The target is thioredoxin from Mycoplasmopsis.

Target sequence: MLREVNTQEALDSIKEGKKLLVFHALWCGPCRMYKSTLEELAEKKGVEILRVNIEENREFANQAGVRSIPYTQLYEDGKMVGDLLGFRTFDDLSHELSDFINK

Starting nanobody (VHH), numbered sequentially along its chain: QLQLVESGGGLVQAGGSLRLSCTASGSYNVIGWFRQGPGKEREFVAYIDLDDGGIYYADSVKGRFTISRDNAKNTLYLQMNSLKSEDTAVYYCAALIIRGNAASSVWGKGTRVTVSS

A model of the two together, with the target as the first chain:
């Protein structure tokens, strides 16, 4: 499931389970292309994905060190276990995240 | 390094008009205006996407504001008509540079617009 979240919702949600936390902006073309990949990943792989708009959540994005978007953080039970920068196709993202998804 | 410099802010009475300018010192893929009112989060106003030619407005300003760009001067404009007190904000010029599969933003310092009733 892919959800649009604010700062507090993101912080609460990443405390448990496996989550992707994705920083994006509406006016960002690569971010819009990435949304399609994320929707497909959530549907076909059952991954829970949280999206945070950086313009509406600027302090959180700054504290997370976001310099470029889209930016993806991987969380497992409240701990960041990886990240990746930029848009991916569904096939490439599925491959890069196969250990995270299946482990 | 891309730099953005806003100008044209000021005090205007409700129902009035004001034009903001933003001069850019380099290239970008998307450029537009955001604003932050007192006690509010920064919000989208309008942008031009140079890659697809699209022009986009927030619902709250559609029909009242017009974004345009002078390519020769690398200058972005925001024509603001029928101004309301809720349009009072610091207005920021901002741009996105797309490199590969990611984008980064550059922001101006902002120009203050105050709409008196």
């Amino acid at each position: 499931m892919l959800r649009e979240v604010n700062t507090q919702e993101a912080l609460d949600s990443i405390k448990e389970g496996k989550k992707l936390l994705v920083f994006h902006a509406l006016w960002c073309g690569p971010c819009r292309m990435y949304k399609s990949t994320l929707e497909e990943l959530a549907e076909k792989k059952g991954v829970e994905i949280l999206r945070v708009n950086i313009e509406e959540n600027r302090e959180f994005a700054n504290q997370a060190g976001v310099r470029s978007i889209p930016y993806t953080q991987l969380y497992e039970d409240g701990k960041m276990v990886g990240d990746l920068l930029g848009f991916r196709t569904f096939d490439d993202l599925s491959h890069e995240l196969s250990d995270f998804i299946n482990k | 390094q891309l730099q953005l410099v806003e100008s044209g802010g000021g005090l205007v009475q409700a129902g009035g008009s004001l034009r903001l300018s933003c001069t850019a010192s380099g290239s970008y893929n998307v450029i537009g205006w955001f604003r932050q009112g007192p006690g509010k989060e920064r919000e989208f106003v309008a942008y031009i996407d140079l890659d697809d030619g699209g022009i986009y407005y927030a619902d709250s300003v559609k029909g009242r504001f017009t974004i345009s760009r002078d390519n020769a001067k690398n200058t972005l404009y925001l024509q603001m008509n029928s101004l309301k007190s809720e349009d009072t904000a610091v207005y920021y010029c901002a741009a996105l540079i797309i490199r590969g599969n990611a984008a980064s933003s550059v922001w101006g310092k902002g120009t203050r617009v105050t709409v008196s009733s």

Every structure and binding outcome here comes from computation, not from experiment.

Judge the nanobody with L50→V, A102→S and S104→L: does binding drop? Yes, predicted binding drops steeply. Originally, A102 rests against target L85 and S104 against target S68, while L50 has no lasting contact. The candidate cannot be placed reliably on the target, so there are no new contacts to explain the loss. The starting design remains the baseline.

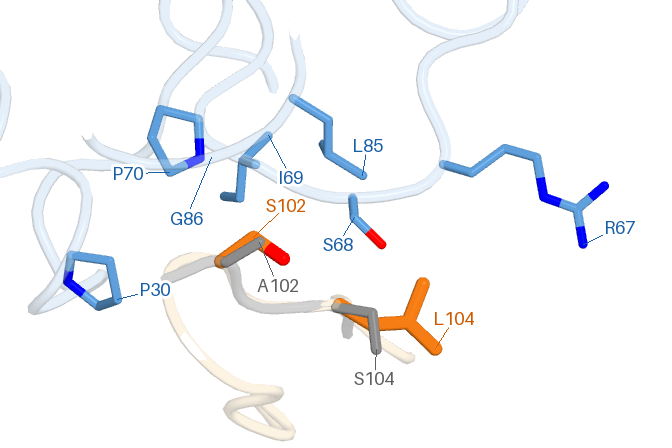
A102→S and S104→L near target S68 and L85, with old side chains gray, new ones orange and target residues blue. Only one of the repeated predictions is pictured each time, with dashes for its possible hydrogen bonds; a bond that most other predictions lack is treated as absent in the text.

Does the nanobody bind better with Y47→M and N101→W? No, it is predicted to bind far worse. Y47 lies against target W27, and N101 meets target G86 and F87, hydrogen-bonding to the F87 backbone. No convincing complex emerges after the substitutions. Losing the tyrosine ring or crowding the loop with tryptophan could each be responsible.

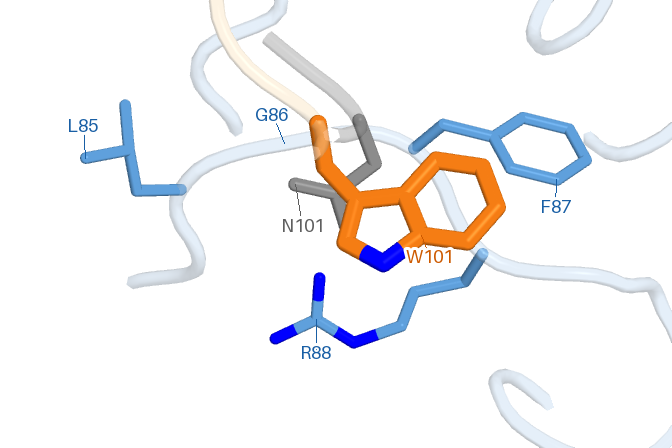
N101→W beside target G86 and F87.

If the baseline acquires G32→K and Y47→A, which way does binding move? Sharply downward, the prediction says, with no dependable bound arrangement. G32 only grazes target W27, while Y47 presses against it. A long, charged lysine may crowd that ring just as alanine withdraws support from it.

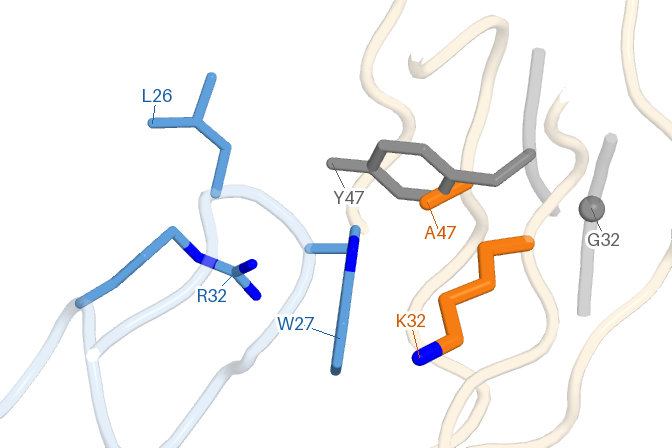
Y47→A and G32→K around target W27 and R32.

Consider A102→S with S104→T: does binding fall? No, predicted binding climbs, and this candidate becomes the baseline. S102 keeps the contact with target L85, while T104 turns simple packing against target S68 into a hydrogen bond. Threonine's branch may hold its hydroxyl in a useful orientation, though either substitution could supply the gain.

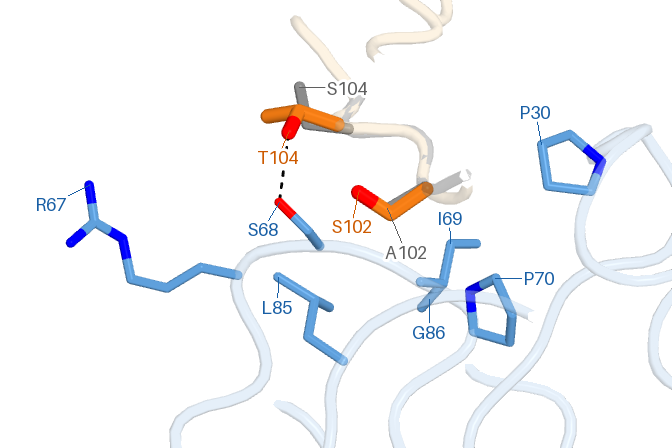
A102→S and S104→T near target S68 and L85.

Do L96→I, S102→Y and A103→S improve binding? No, computed binding is much worse. In the baseline, L96 sits against target W27 and C28, S102 touches target L85, and A103 makes a backbone hydrogen bond with target I69. The candidate's placement is uncertain; altered branching or extra bulk may spoil a close fit.

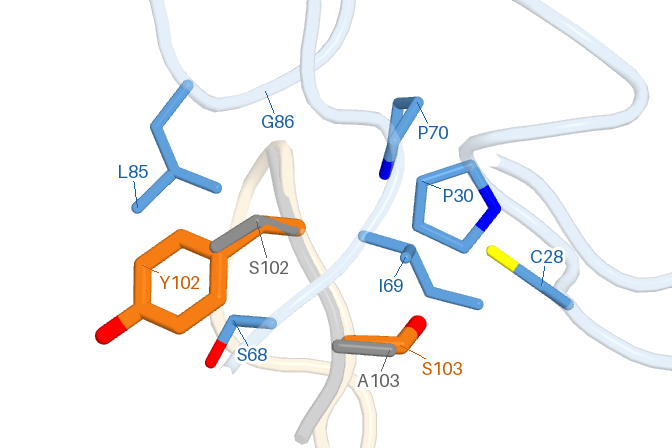
S102→Y and A103→S near target I69 and L85.

Suppose the baseline takes on G32→P, Y47→N and L96→Y: where does binding go? Far downward, by prediction. All three original residues border target W27, the glycine only lightly, and L96 also reaches target C28. Reshaping so much around the tryptophan may destroy its pocket, but no trustworthy complex is available to show how.

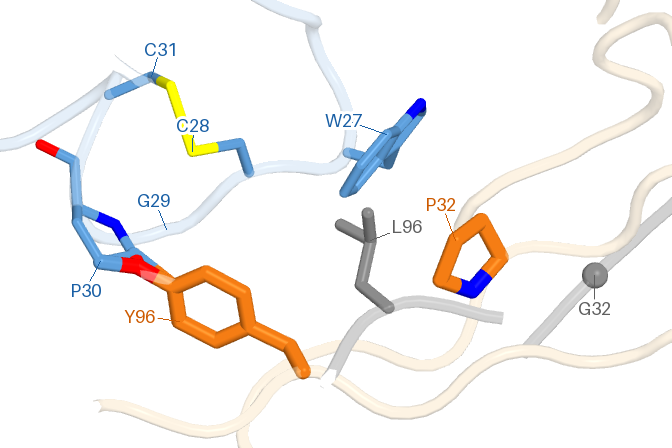
L96→Y and G32→P near target W27 and C28.

Take D49→S with T104→S: does binding weaken? Yes, it is predicted to weaken. Neutral S49 loses the aspartate's salt bridge to target R32, and S104 still touches target S68 but without the hydrogen bond. Either lost polar interaction could account for the decline, and neither substitution is kept.

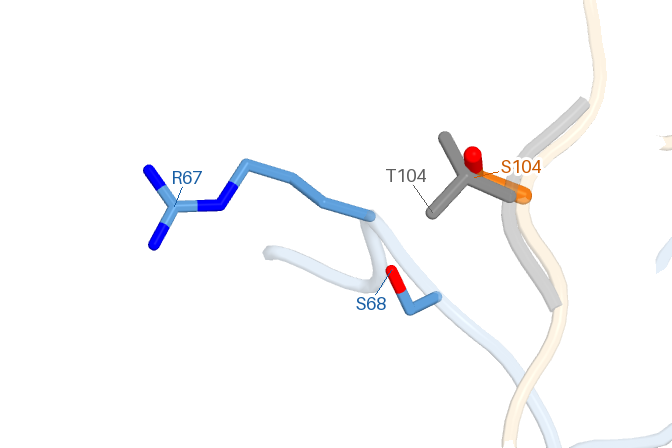
T104→S beside target R67 and S68.

Is binding stronger with G32→M, I98→F and A103→Y? No, it is expected to be far weaker. Beforehand, G32 skims target W27, I98 covers target P30, and A103 pairs with the backbone of target I69. Every substitution adds bulk, so crowding is a plausible reason why the candidate finds no clear binding position.

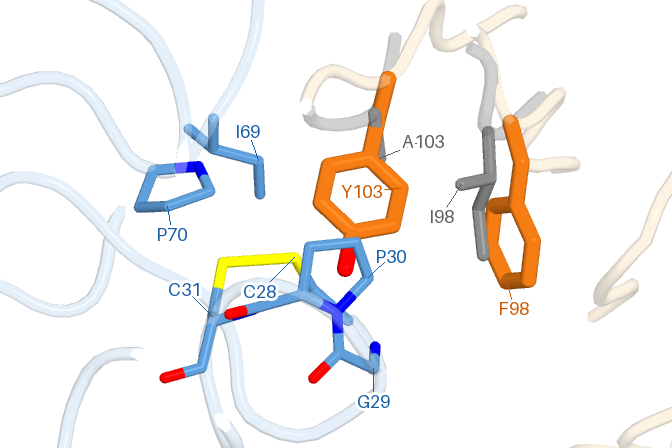
A103→Y and I98→F near target P30 and I69, with the candidate laid onto the baseline's pose.

Which way would V30→M, D52→W and S102→L push binding? Steeply down, in the model. V30 contacts target W27 and S102 contacts target L85, while D52 has no consistent partner. Larger hydrophobic side chains may simply not fit, although the complex is too uncertain to identify a culprit.

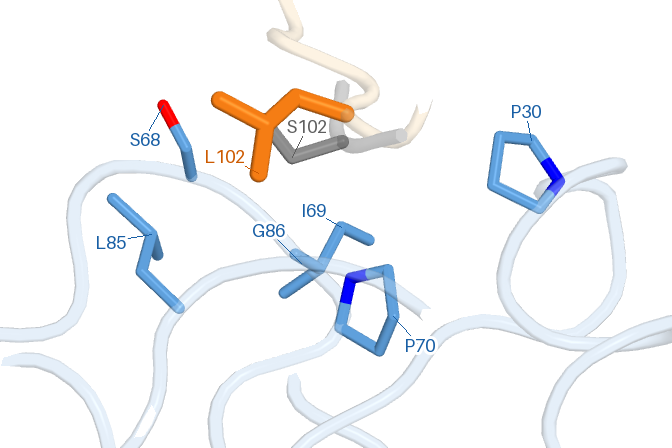
S102→L near target P70 and L85.

Judge Y47→R, D52→E and T104→R together: does binding drop? No, predicted binding rises, and all three enter the baseline. The longer E52 reaches target R32 to form a salt bridge. R47 still lies against target W27, despite bringing its positive charge near that same R32. R104 gives up the hydrogen bond and only brushes target R67 and S68, and nanobody F34 loses contact with target E55. This comparison alone cannot divide the credit.

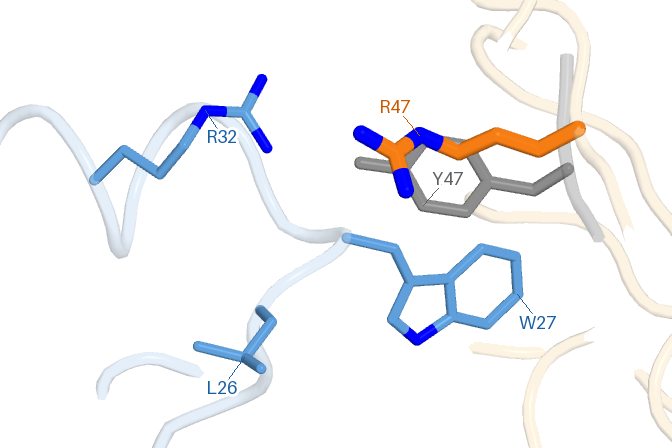
Y47→R beside target W27 and R32.

Does the nanobody bind better with R47→Y alone? No, worse by prediction, so arginine stays. Tyrosine also contacts target W27 and removes the like-charge pairing with target R32, so the contacts alone do not explain the result. One inference is that arginine's positive group interacts favorably with the electron-rich tryptophan ring, a cation–π attraction that outweighs the repulsion.

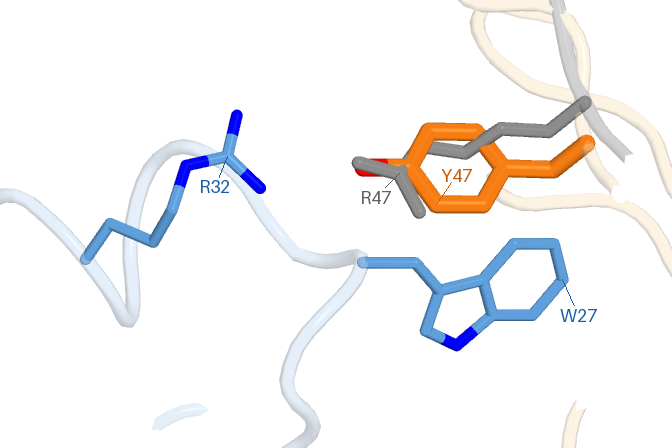
R47→Y beside target W27 and R32.

If the baseline acquires I98→T, N101→D and S102→T, where does binding move? Downward, most likely, according to the prediction, so the baseline is unchanged. T98 still meets target P30, and T102 still meets target L85. D101 stays against target G86 and F87 and keeps the bond between the two backbones, but the side-chain hydrogen bond to the F87 backbone disappears. Asparagine's amide can donate a hydrogen bond and a charged aspartate cannot, which may explain the decline. The smaller, more polar threonine at 98 may also cover the proline less well.

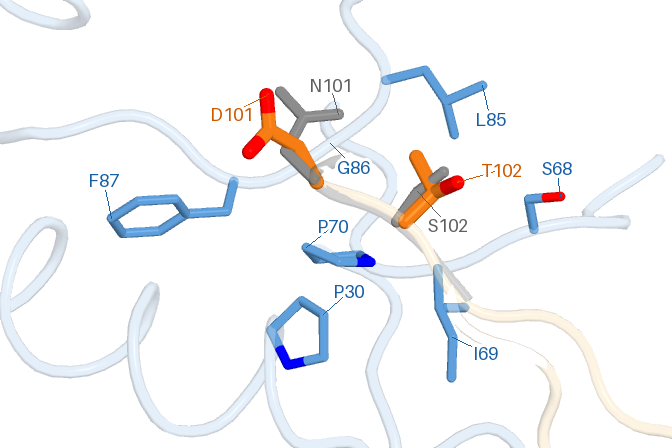
N101→D and S102→T near target L85, G86 and F87.

Now weigh R104→T by itself: does binding fall? No, predicted binding holds about steady, and R104 stays. Threonine replaces a glancing contact with target R67 and S68 by a hydrogen bond to S68. That bond seems to offer little net advantage here, and R104 is unlikely to explain the earlier gain.

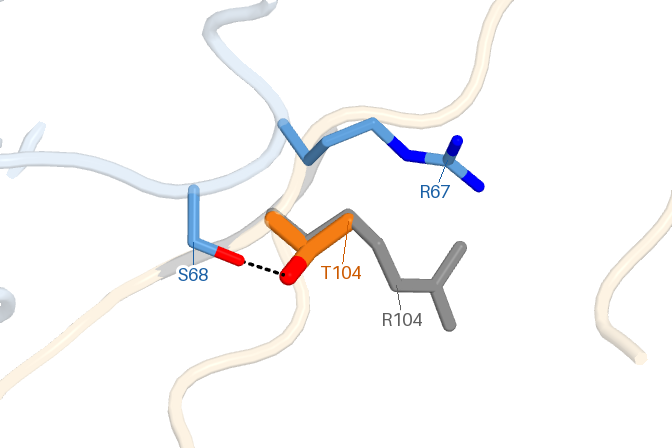
R104→T beside target R67 and S68.

Does the nanobody bind better with S105→P? Yes, it is predicted to bind better, and proline joins the baseline. S105 only grazes target W27, while P105 lightly brushes target I54, R67 and I69. Such faint contacts do not explain the gain on their own. Proline's ring restricts the backbone, so it may hold the loop carrying nanobody N101 and A103 in a shape ready to hydrogen-bond with the target.

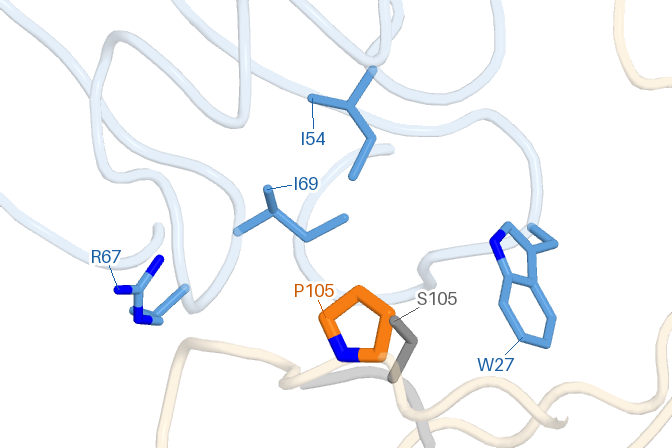
S105→P among target W27, I54, R67 and I69.

Were the baseline to take on A94→L and A103→T, which way would binding go? Far downward, the computation suggests. A94 sits against target W27, and A103 shares a backbone hydrogen bond with target I69. With the substitutions, the model cannot settle on a reliable complex. Leucine may fill space the tryptophan needs, or the branched threonine may keep the two backbones apart. Both alanines stay.

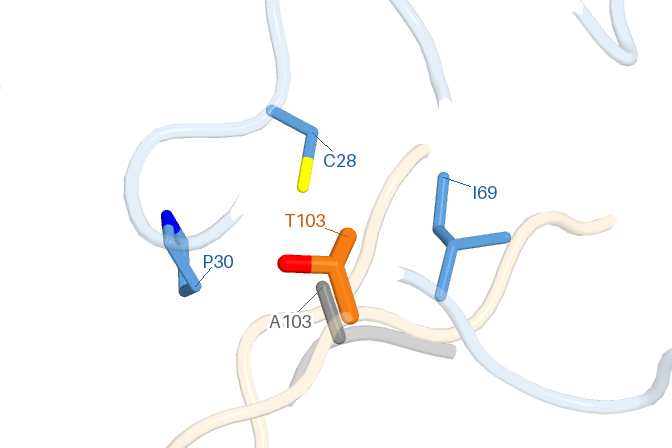
A103→T near target C28, P30 and I69.

Judge the candidate with E52→Q and L96→D: does binding drop? Yes, predicted binding drops heavily, and neither substitution is carried forward. In the current baseline E52 makes only a marginal contact with target R32, and Q52 has no regular partner. Where L96 fits snugly against target W27 and C28, D96 scarcely reaches them. Nanobody F34 regains its contact with target E55 and A103 picks up one with target P30, but these do not compensate. The likelier cause is the short, charged aspartate in a hydrophobic spot, although it is not tested alone.

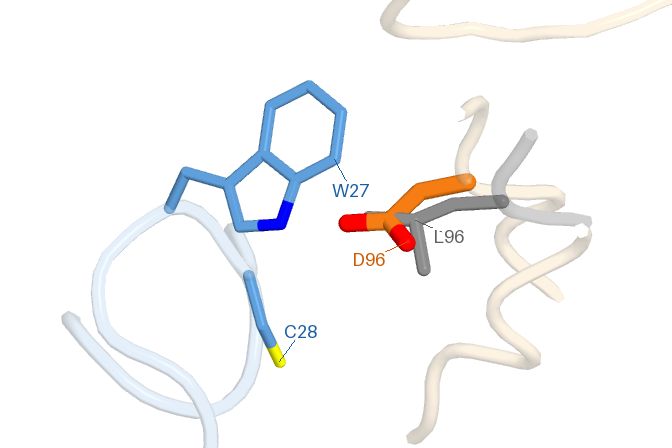
L96→D beside target W27 and C28.

Is binding better with R47→K, N101→L and R104→Y? No, it is modelled as far worse, and the baseline stands. K47 loses the contact with target W27 yet keeps a positive charge near target R32, which suggests that charge alone cannot replace arginine's flat end group. L101 retains the packing on target G86 and F87 and the backbone pairing, but its nonpolar side chain cannot make the second hydrogen bond. Nanobody S102 also loses touch with target L85. Firmer contacts of Y104 with target S68 and of P105 with target I69 do not make up the difference, and the blame cannot be assigned to one substitution.

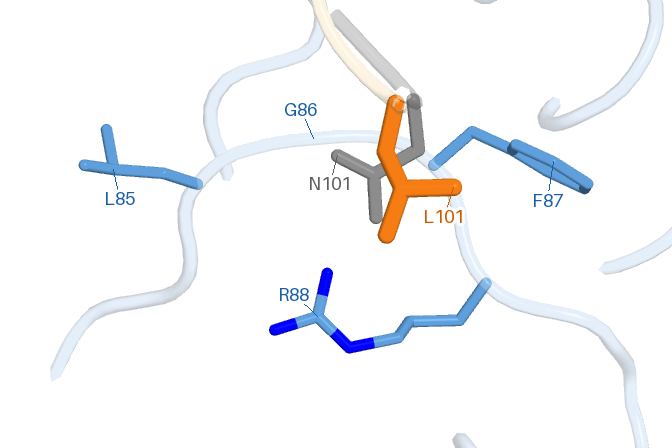
N101→L beside target G86 and F87.

The best design overall is the baseline reached with S105→P. It differs from the start by Y47→R, D52→E, A102→S, S104→R and S105→P. It is predicted to bind far better than the starting nanobody, and its interface is modelled with confidence.

Final sequence: QLQLVESGGGLVQAGGSLRLSCTASGSYNVIGWFRQGPGKEREFVARIDLDEGGIYYADSVKGRFTISRDNAKNTLYLQMNSLKSEDTAVYYCAALIIRGNSARPVWGKGTRVTVSS

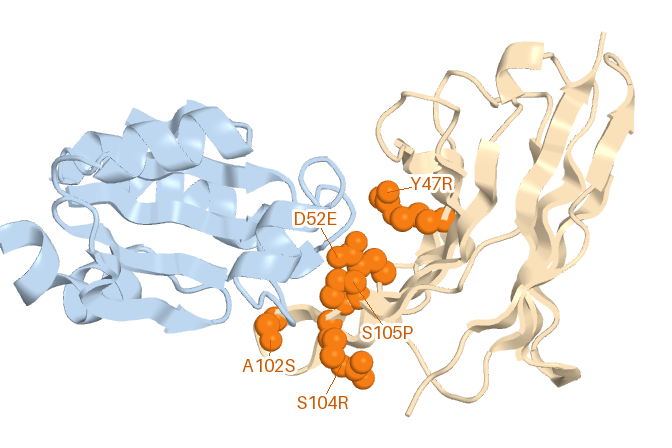
The whole final complex, with the target pale blue, the nanobody pale orange and the side chains that differ from the start as orange spheres.

What, then, does this thioredoxin want from a binder? The predictions favor a close-fitting pocket around target W27, lined by nanobody V30, F34, R47, A94 and L96. Most of that lining is hydrophobic, with L96 also reaching target C28 and nearby I98 covering target P30. At position 47 they prefer arginine to tyrosine in a direct comparison, even with target R32 close by.

They also favor a nanobody loop that hydrogen-bonds to the target's backbone: asparagine at 101 against target F87, and a small alanine at 103 against target I69. Between them, a small residue such as serine at 102 suits target L85, and proline at 105 helps, perhaps by stiffening the loop. Position 104 accepts arginine or threonine about equally. Acidic residues at 49 and 52 are reasonable to keep near target R32, though neither holds a firm salt bridge in the final model. Nanobody E41, R42 and W107 complete the interface against target E56, R58 and E55 respectively, but no candidate tests them.

The predictions disfavor candidates that add bulk at the small nanobody positions 32, 94, 102 and 103, put a charge at 96, remove the amide at 101, or give up the contact between position 47 and target W27. Those substitutions all come in combinations, so each is a warning and not a proven cause.